Client: The target is an XRE family transcriptional regulator from Bacteria, and the binder is an antibody Fv.
Target sequence: MRKWLKNMRLNKKMTQKELAELAGISRSTYAMIENGQRNPSVEVAKRIANVLSFDWTYFFEDKCHISCIATA
Starting heavy and light chains: VH: EVKLEESGGGLVQPGGSMKLSCVASGFDFSEYFMNWVRQSPEKGLEWVAEIYNKEDDFGTHYAESVKGRFTISRDDSKSSVYLQMNNLRPEDTGIYYCTRTEYRLLAYWGQGTLVTVSA VL: DIVLTQSPASLAVSLGQRATISCRASESVTEMNNNYLNWFQQKPGQPPKLLIYSASNLASGVPARFSGSGSGTDFSLNIHPMEEDDIAMYFCQQDLEIPTTFGGGTKLEIK

Predicted complex (target, then binder):
């Protein structure tokens, strides 16, 4: 579901278990967030984003935002 | 204790085939990505291939120099990763290491198995 | 592919002195202030062993006399004080982009 998140994790060559461990959450929680079954809290979003080196607000951006900023 | 043990190397003629094996112990093999890295005096250390775990559909990637000739595979029930090498060339000669990735890092290496491709 | 060039190819250092090994990348291996440059030690007859990850972090069990620095395209491995146990080949490696690539190696010996 969140393919962008899966791609970022795989670009860092991390398993779901390893990423969850670094983010301080369970593997099942991480898996649900990655496949889109669960939205992260802001705190969890920040921890995941810190591990993968991206802006945590990306979890909460919508389709319009992606289209609107494509000119930058 | 993490242990990786390669086998299956030896002497082979150009154009030949060989299959390398690596048996893992001391960790839950099915949870990890695995790699092959080779080393020769001419080219130094060279990454060859990787294979993901089941959660990531056993996805594979290959160095351009081996793509189409080499196939990485795994059997989680045997805690083993394999490298099938076809159409071998003299430049494939080297020590082949099985490695386990840990948080993107090539942190664990086997002792290696020597492959010599010579007429 | 990102090419890593190590210098010198061979280095002899007196016991107790400082050894410095350089690694230069053909393109930046820094992304969002993270350095994707690692160092490995390889002793004769052994596989490579991870020493330093992300330019400056010591791997588990590595003595504090090893240190790493640099960013962008220019990185260094320092060993001080030099000990006999440090006689080995040393390789840099980038893991920013696929394929991961290695430097050509530096042979470190006692003078």
């Amino acid at each position: 579901m969140r393919k962008w998140l899966k791609n970022m994790r795989l670009n860092k060559k991390m398993t779901q278990k390893e990423l969850a461990e670094l983010a301080g959450i369970s593997r099942s929680t991480y898996a649900m967030i990655e496949n889109g079954q669960r939205n992260p809290s802001v705190e969890v979003a920040k921890r995941i984003a810190n591990v993968l080196s991206f802006d945590w607000t990306y979890f909460f951006e919508d389709k319009c935002h992606i289209s609107c900023i494509a000119t930058a | 204790e993490v242990k990786l043990e390669e086998s299956g190397g030896g002497l082979v003629q150009p154009g030949g085939s060989m299959k390398l094996s690596c048996v893992a112990s001391g960790f839950d093999f099915s949870e990890y990505f695995m790699n092959w890295v080779r080393q020769s005096p001419e080219k130094g250390l060279e990454w060859v291939a990787e294979i993901y775990n089941k959660e990531d559909d056993f996805g594979t990637h290959y160095a351009e120099s081996v793509k189409g000739r080499f196939t990485i595979s795994r059997d989680d029930s045997k805690s083993s990763v394999y490298l099938q090498m076809n159409n071998l060339r003299p430049e494939d000669t080297g020590i082949y290491y099985c490695t386990r990735t840990e948080y993107r890092l090539l942190a664990y290496w086997g002792q290696g198995t020597l492959v010599t491709v010579s007429a | 592919d990102i090419v890593l060039t190590q210098s010198p190819a061979s280095l002899a250092v007196s016991l107790g002195q400082r050894a410095t090994i350089s690694c230069r990348a053909s393109e930046s291996v820094t992304e969002m202030n993270n350095n994707y440059l690692n160092w490995f030690q390889q002793k004769p007859g052994q596989p490579p062993k991870l020493l330093i990850y992300s330019a400056s972090n010591l791997a588990s069990g590595v003595p504090a006399r090893f240190s790493g620095s640099g960013s962008g395209t220019d990185f260094s491995l320092n060993i001080h004080p030099m000990e006999e146990d440090d006689i080995a080949m040393y390789f840099c490696q980038q893991d920013l982009e696929i394929p991961t690539t290695f430097g050509g190696g530096t042979k470190l010996e006692i003078k």
All the binding results discussed here are computed, as are the structures; none has been measured.

Client: Take the first round, counting residues sequentially along each chain. It makes two edits in heavy CDR-H2: aspartate 56 to phenylalanine and aspartate 57 to tyrosine. How does the pair fare?

Consultant: It is a much poorer predicted binder. In the parent sequence, heavy Asp56 forms a salt bridge with the target's Arg9 and rests against its Leu10, though it also sits near the target's Glu34, a like charge. Heavy Asp57 forms a salt bridge with the target's Lys6. With both edits, the model finds no reliable placement for the new side chains, so no replacement contacts can be read. A likely reason is the loss of two negative charges facing a basic patch, but the round can't say which edit matters more. The parent sequence stays as it was.

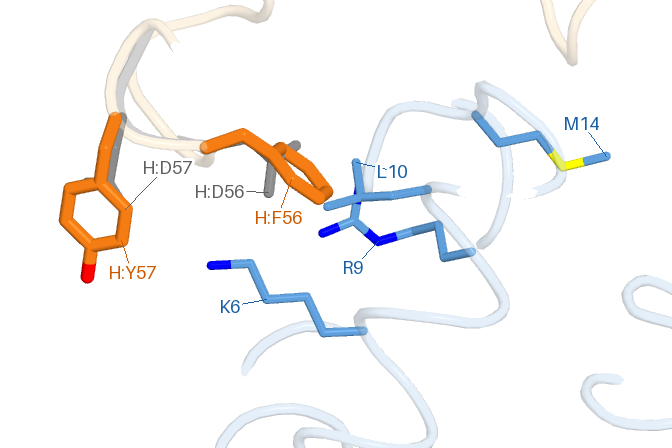
Heavy aspartate 56 to phenylalanine and aspartate 57 to tyrosine, laid onto the earlier pose, with old side chains gray, new ones orange, and the target's Lys6, Arg9, Leu10 and Met14 blue. In every panel, a dashed line is a polar contact in that particular model; the text follows the consensus of the predictions, so the two can differ.

Client: The next round keeps the charge at that first position: heavy aspartate 56 to glutamate. Is the acid alone enough?

Consultant: No, the edit is predicted to be deleterious. On paper the contacts look richer: heavy Glu56 forms salt bridges with both Lys6 and Arg9 of the target, keeps its contact with Leu10, and remains close to Glu34. Heavy Arg104 also gains contact with the target's Met14. These contacts don't explain the drop. Perhaps the longer side chain fits less well, but that is only a guess. The edit is dropped.

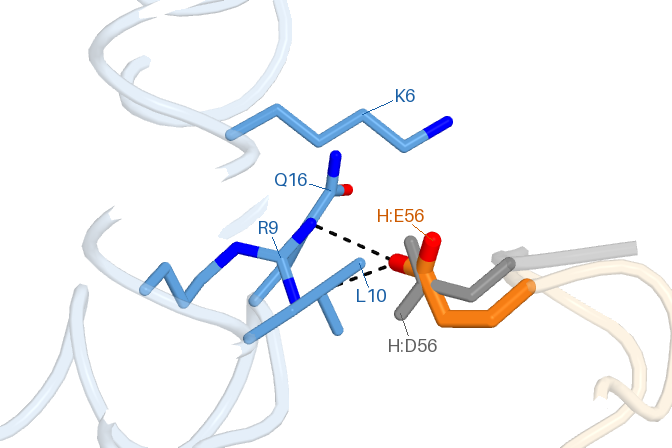
Heavy aspartate 56 to glutamate, beside the target's Lys6, Arg9, Leu10 and Gln16.

Client: Now two edits in different loops: heavy aspartate 56 to threonine in CDR-H2, and heavy tyrosine 103 to alanine in CDR-H3. What happens?

Consultant: The modelled interaction gets weaker. Heavy Thr56 still touches the target's Leu10 but has no charge to pair with Arg9. Heavy Tyr103 starts with its side chain against the target's Glu18 and Leu22, a hydrogen bond to Glu21, and a backbone hydrogen bond to Glu18. Alanine keeps only the backbone bond and touches Met14 instead. Elsewhere, heavy Glu55 trades its salt bridge with Arg27 for ones with Lys6 and Arg9, and the light chain's Glu31 and Tyr36 lose their contacts with Lys12. Lost charge and lost bulk may both contribute, but the two edits can't be separated. Neither is kept.

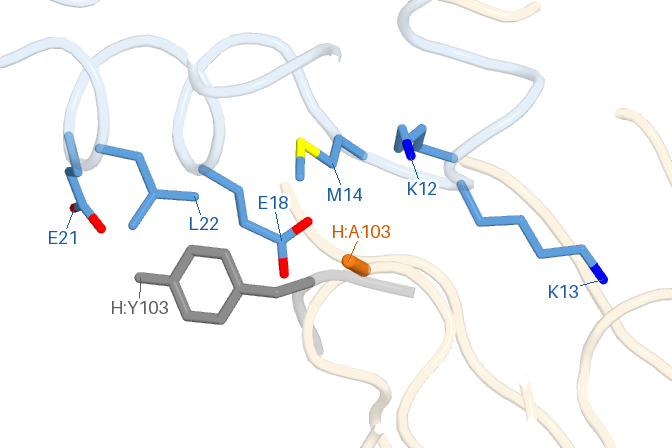
Heavy tyrosine 103 to alanine, beside the target's Lys12, Lys13, Met14, Glu18, Glu21 and Leu22.

Client: Back to CDR-H2, with a single edit: heavy aspartate 57 to proline.

Consultant: This one is less likely to bind, by the model. Heavy Asp57 makes one contact in the parent sequence, its salt bridge with the target's Lys6, and proline puts nothing lasting in its place. The simplest inference is that the uncharged side chain can't answer the lysine. The parent sequence is again unchanged.

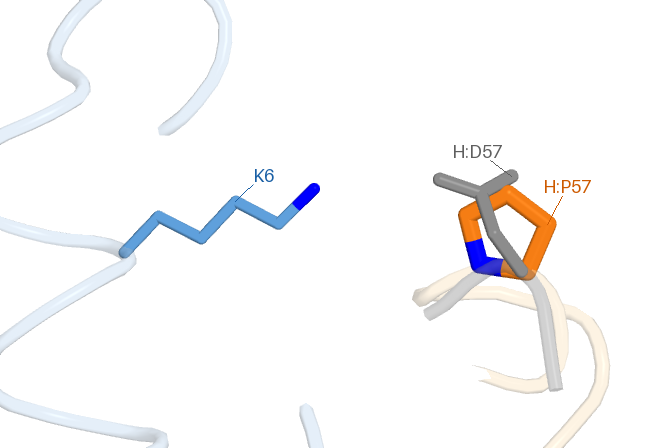
Heavy aspartate 57 to proline, beside the target's Lys6.

Client: Over to the light chain, where CDR-L1 lies near the target's Lys12 and Ser53. The edit is light glutamate 31 to glutamine. Does it help or hurt?

Consultant: It is a better predicted binder, so the edit is carried forward. Light Glu31 forms a salt bridge with the target's Lys12. Light Gln31 gives up that charge pairing but hydrogen-bonds to the same lysine, rests against Ser53, and forms a backbone hydrogen bond to Ser53. The added contacts with the serine may outweigh the lost salt bridge. From here, the parent sequence has light Gln31.

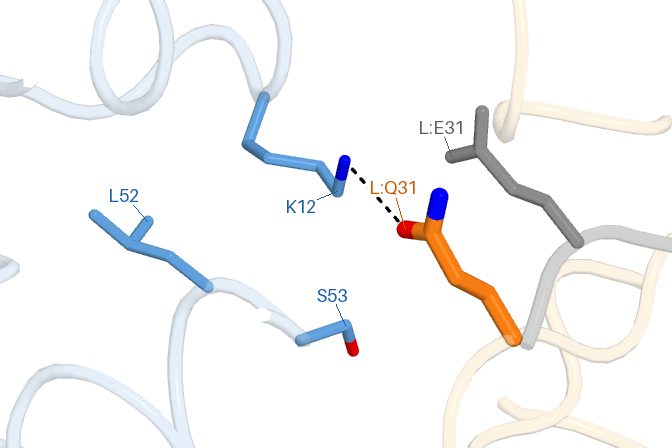
Light glutamate 31 to glutamine, beside the target's Lys12, Leu52 and Ser53.

Client: The heavy chain also has a glutamate 31, in CDR-H1. This round's edit is heavy glutamate 31 to tyrosine.

Consultant: It is predicted to bind more weakly. Heavy Glu31 holds the target's Arg27 in a salt bridge. Tyrosine leans on Lys17 and Arg27 instead, so contact remains but the charge pairing is gone, which may be the cost. The light chain shifts too: Gln31 loses its contacts with Lys12 and Ser53, while Ile98 gains one with Lys13. The edit isn't adopted.

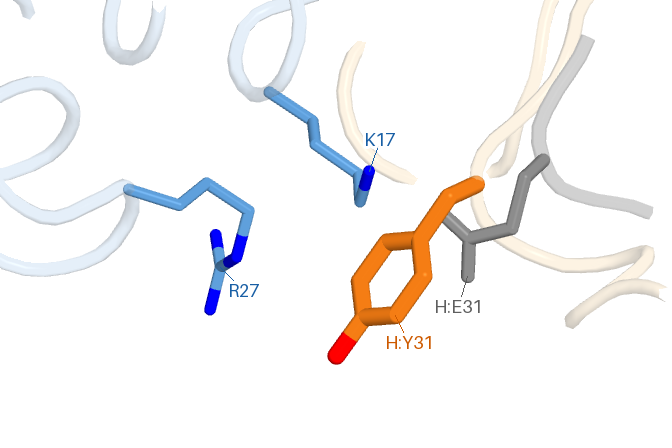
Heavy glutamate 31 to tyrosine, beside the target's Lys17 and Arg27.

Client: Here is another pair: heavy tyrosine 103 to glutamine in CDR-H3, and light leucine 96 to aspartate in CDR-L3.

Consultant: Together they make a poorer predicted binder. Heavy Gln103 keeps the backbone hydrogen bond to the target's Glu18 and still touches Glu18 and Leu22, but the bond to Glu21 disappears. Light residue 96 only grazes Lys12, both as leucine and as aspartate. Light Gln31 also loses its hydrogen bond to Lys12 and its side-chain contact with Ser53. Losing the aromatic ring at 103 is a plausible cause, though the pairing leaves that unproven. Both edits are set aside.

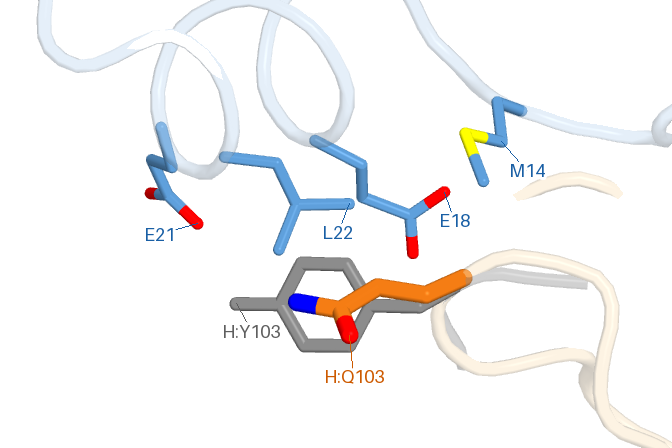
Heavy tyrosine 103 to glutamine, beside the target's Met14, Glu18, Glu21 and Leu22.

Client: The same heavy position, alone this time: tyrosine 103 to phenylalanine. That removes just the hydroxyl. Does it matter?

Consultant: Hardly: the edit is predicted to be neutral. Heavy Phe103 loses the hydrogen bond to the target's Glu21 but lies against that residue as well as Glu18 and Leu22, and the backbone bond to Glu18 stays. Heavy Arg104 gains a backbone-to-backbone hydrogen bond with Lys13. It seems the ring counts for more here than the hydroxyl. With no gain, the parent sequence keeps tyrosine.

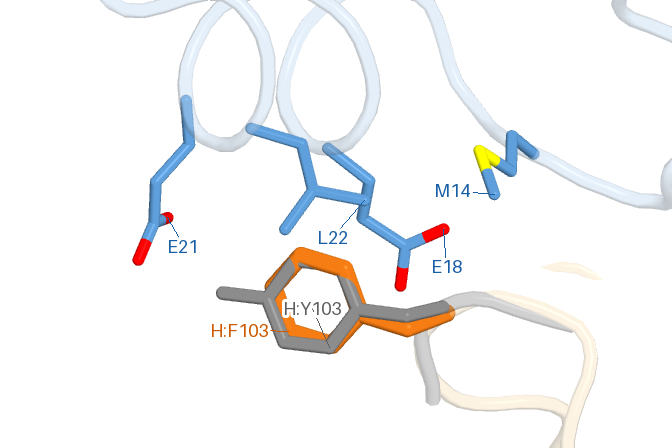
Heavy tyrosine 103 to phenylalanine, beside the target's Met14, Glu18, Glu21 and Leu22.

Client: The next round combines heavy glutamate 31 to glutamine in CDR-H1 with heavy arginine 104 to tryptophan in CDR-H3.

Consultant: The pair is predicted to bind less tightly. Heavy Gln31 loses the salt bridge with the target's Arg27 and makes only slight contact with Thr15. Heavy Arg104 lies against Lys12 and Lys13 in the parent sequence, while tryptophan moves to Met14. In the light chain, Gln31 loses its backbone bond to Ser53 and Asn34 its bond to the backbone of Asn50, while Ile98 gains contact with Lys13. The missing charge at 31 may well hurt, but the tryptophan's share is unknown. Neither edit goes forward.

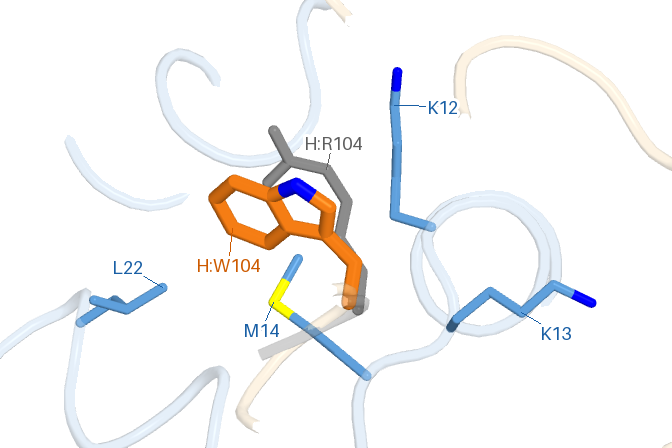
Heavy arginine 104 to tryptophan, beside the target's Lys12, Lys13, Met14 and Leu22.

Client: Heavy position 103 again: tyrosine to leucine, which is greasy but not aromatic.

Consultant: By the model, this version is less likely to bind. Heavy Leu103 keeps the backbone bond to the target's Glu18 and the contacts with Glu18 and Leu22, but not the hydrogen bond to Glu21. Phenylalanine lacks that bond too and holds level, so the missing ring is the likelier problem. There are side effects: heavy Glu55 gains a hydrogen bond to the backbone of Gln16, while light Gln31 loses its backbone bond to Ser53 and light Asn34 its bond to the backbone of Asn50. Tyrosine stays.

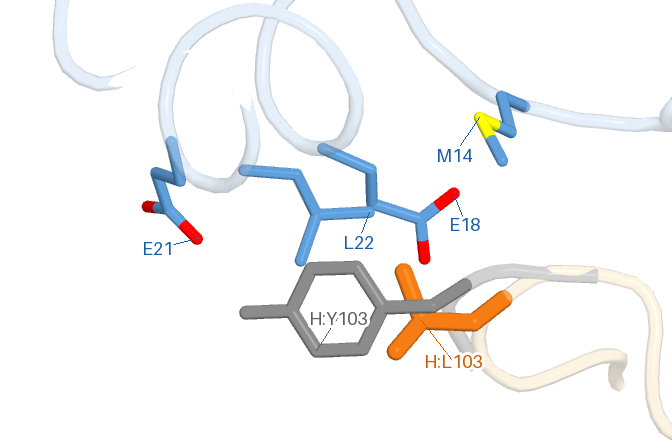
Heavy tyrosine 103 to leucine, beside the target's Met14, Glu18, Glu21 and Leu22.

Client: In light CDR-L1, the edit is tyrosine 36 to asparagine.

Consultant: The modelled interaction gets weaker. Light Tyr36 rests against the target's Lys12 and hydrogen-bonds to Ser53. Asparagine barely reaches the lysine and loses the serine bond. Light Gln31 also loses its backbone bond to Ser53, and heavy Arg104 ends up near Lys12, positive beside positive. The smaller side chain probably leaves too little contact. The edit is rejected.

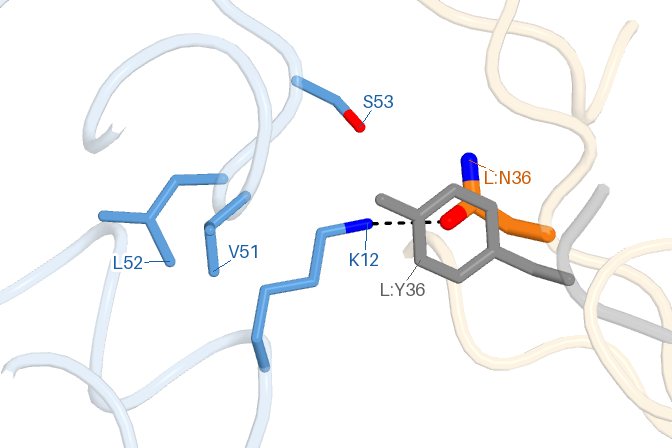
Light tyrosine 36 to asparagine, beside the target's Lys12, Val51, Leu52 and Ser53.

Client: Now heavy threonine 101 to isoleucine, in CDR-H3.

Consultant: The model expects tighter binding, and the edit joins the parent sequence. Heavy Thr101 has only faint contact with the target's Lys13 and Glu18. Isoleucine settles against Lys13, and neighbouring heavy Arg104 gains a backbone-to-backbone hydrogen bond with the same lysine. The larger, greasier side chain probably makes better use of the lysine's carbon chain.

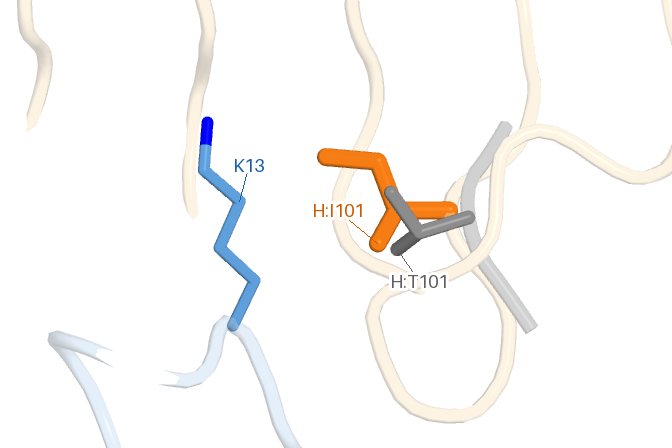
Heavy threonine 101 to isoleucine, beside the target's Lys13.

Client: Light position 36 returns with a smaller residue: tyrosine to serine.

Consultant: That is a poorer predicted binder. Light Tyr36 touches the target's Lys12 and Ser53 and hydrogen-bonds to the serine; light Ser36 holds on to neither. Light Gln31 loses its backbone bond to Ser53, and heavy Arg104 moves against Lys12 despite their like charges. As with asparagine, lost size is the likely reason. Tyrosine remains in place.

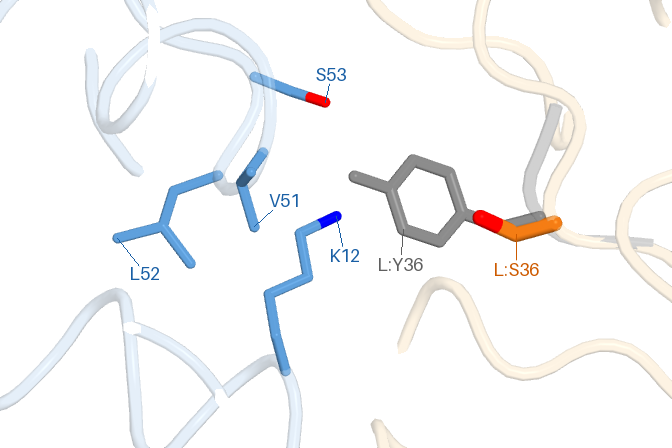
Light tyrosine 36 to serine, beside the target's Lys12, Val51, Leu52 and Ser53.

Client: Still in light CDR-L1: methionine 32 to phenylalanine.

Consultant: There is no real change in predicted binding. Light Met32 lies against the target's Ser53 and Phe54; phenylalanine keeps both and adds Asp55. The extra contact brings no visible benefit, perhaps because either greasy side chain serves here. Methionine stays in the parent sequence.

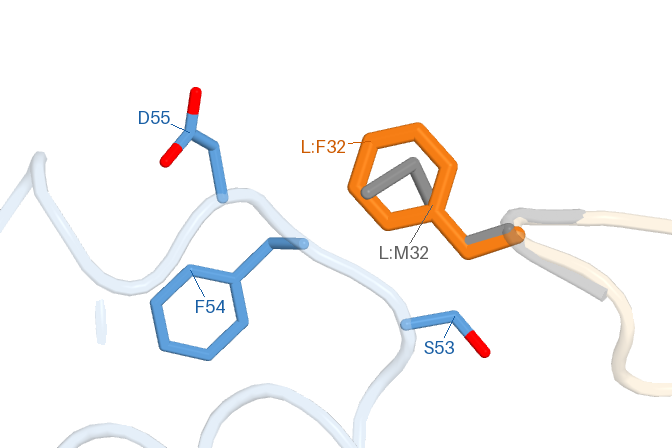
Light methionine 32 to phenylalanine, beside the target's Ser53, Phe54 and Asp55.

Client: Heavy position 56 once more, as a single edit: aspartate to tyrosine.

Consultant: It is predicted to be strongly deleterious. The parent's heavy Asp56 has its salt bridge with the target's Arg9 and its contact with Leu10; for tyrosine, the model offers no dependable placement. A bulky, uncharged ring seems a bad exchange for a compact acid beside an arginine. The edit goes no further.

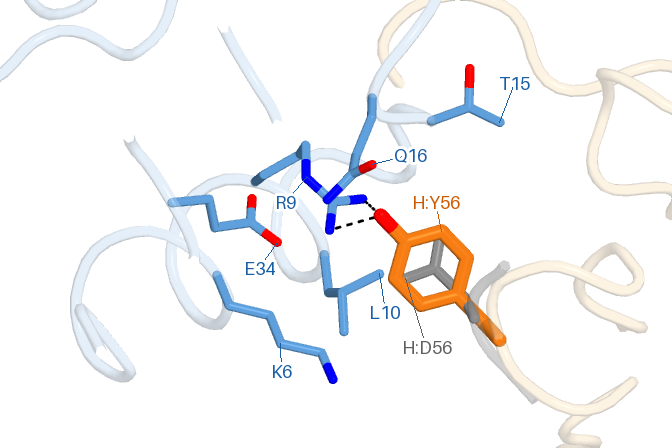
Heavy aspartate 56 to tyrosine, beside the target's Lys6, Arg9, Leu10, Thr15, Gln16 and Glu34.

Client: This round pairs heavy arginine 104 to glycine in CDR-H3 with light glutamate 97 to glutamine in CDR-L3.

Consultant: The pair is predicted to be beneficial, and both edits are carried forward. Heavy Arg104 lies against the target's Lys13 and shares a backbone-to-backbone hydrogen bond with it. Glycine gives up the side-chain contact but keeps that bond. Light residue 97 has no lasting contact with the target before or after. Removing a positive charge beside a lysine may help, but the round doesn't isolate either edit.

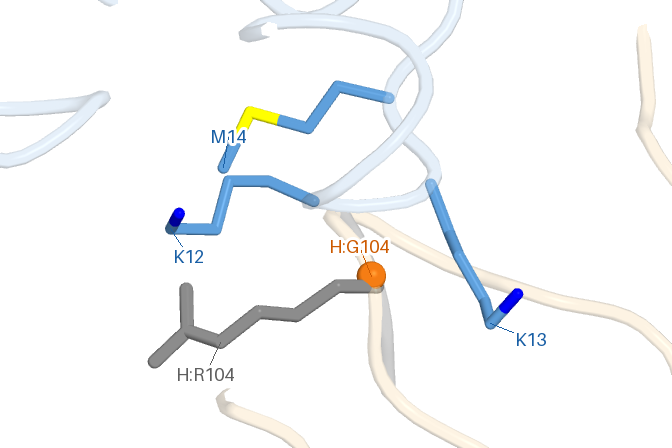
Heavy arginine 104 to glycine, beside the target's Lys12, Lys13 and Met14.

Client: Which design stands at the end of these rounds?

Consultant: The one from the round just described. It carries light Gln31, heavy Ile101, heavy Gly104 and light Gln97, and it is a far better predicted binder than the starting design.
Final heavy and light chains: VH: EVKLEESGGGLVQPGGSMKLSCVASGFDFSEYFMNWVRQSPEKGLEWVAEIYNKEDDFGTHYAESVKGRFTISRDDSKSSVYLQMNNLRPEDTGIYYCTRIEYGLLAYWGQGTLVTVSA VL: DIVLTQSPASLAVSLGQRATISCRASESVTQMNNNYLNWFQQKPGQPPKLLIYSASNLASGVPARFSGSGSGTDFSLNIHPMEEDDIAMYFCQQDLQIPTTFGGGTKLEIK

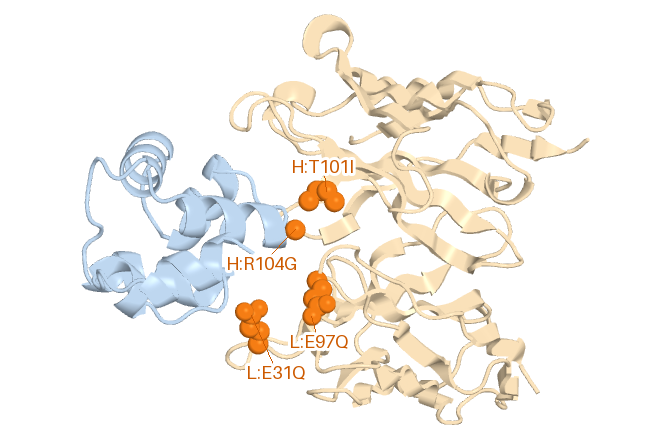
The whole final complex, with the target pale blue, the binder pale orange, and the side chains that differ from the start shown as orange spheres.

Client: So what does this target want from a binder?

Consultant: The predictions favor acids on the heavy chain, facing the target's basic residues. Asp56 meets Arg9 and Asp57 meets Lys6. At 56 every replacement tried does worse, even glutamate, so a negative charge alone isn't enough. At 57, proline alone does worse. Glu31 pairs with Arg27, and tyrosine there is poorer; glutamine also loses, though only alongside another edit. Glu50 and Glu55 form salt bridges with Lys13 and Arg27, but neither is tested.

In CDR-H3, position 103 favors an aromatic ring against Glu18, Glu21 and Leu22: tyrosine and phenylalanine are level, and leucine falls short. Position 101 favors a greasy side chain against Lys13. At 104, glycine appears in a winning pair and tryptophan in a losing one, so the preference for a small residue is tentative.

On the light chain, position 31 favors a neutral, polar glutamine near Lys12 and Ser53, and position 36 favors the full size of tyrosine. Position 32 accepts methionine or phenylalanine. Heavy Phe33 and Tyr52, which touch Leu10, and light Asn34, which bonds to Ser53, look useful but are untested.

The predictions advise against replacing the acids at heavy 31, 56 and 57, putting a bulky ring at heavy 56, or shrinking light Tyr36. They also warn against judging by contact alone: heavy Glu56 gains a salt bridge and still does worse.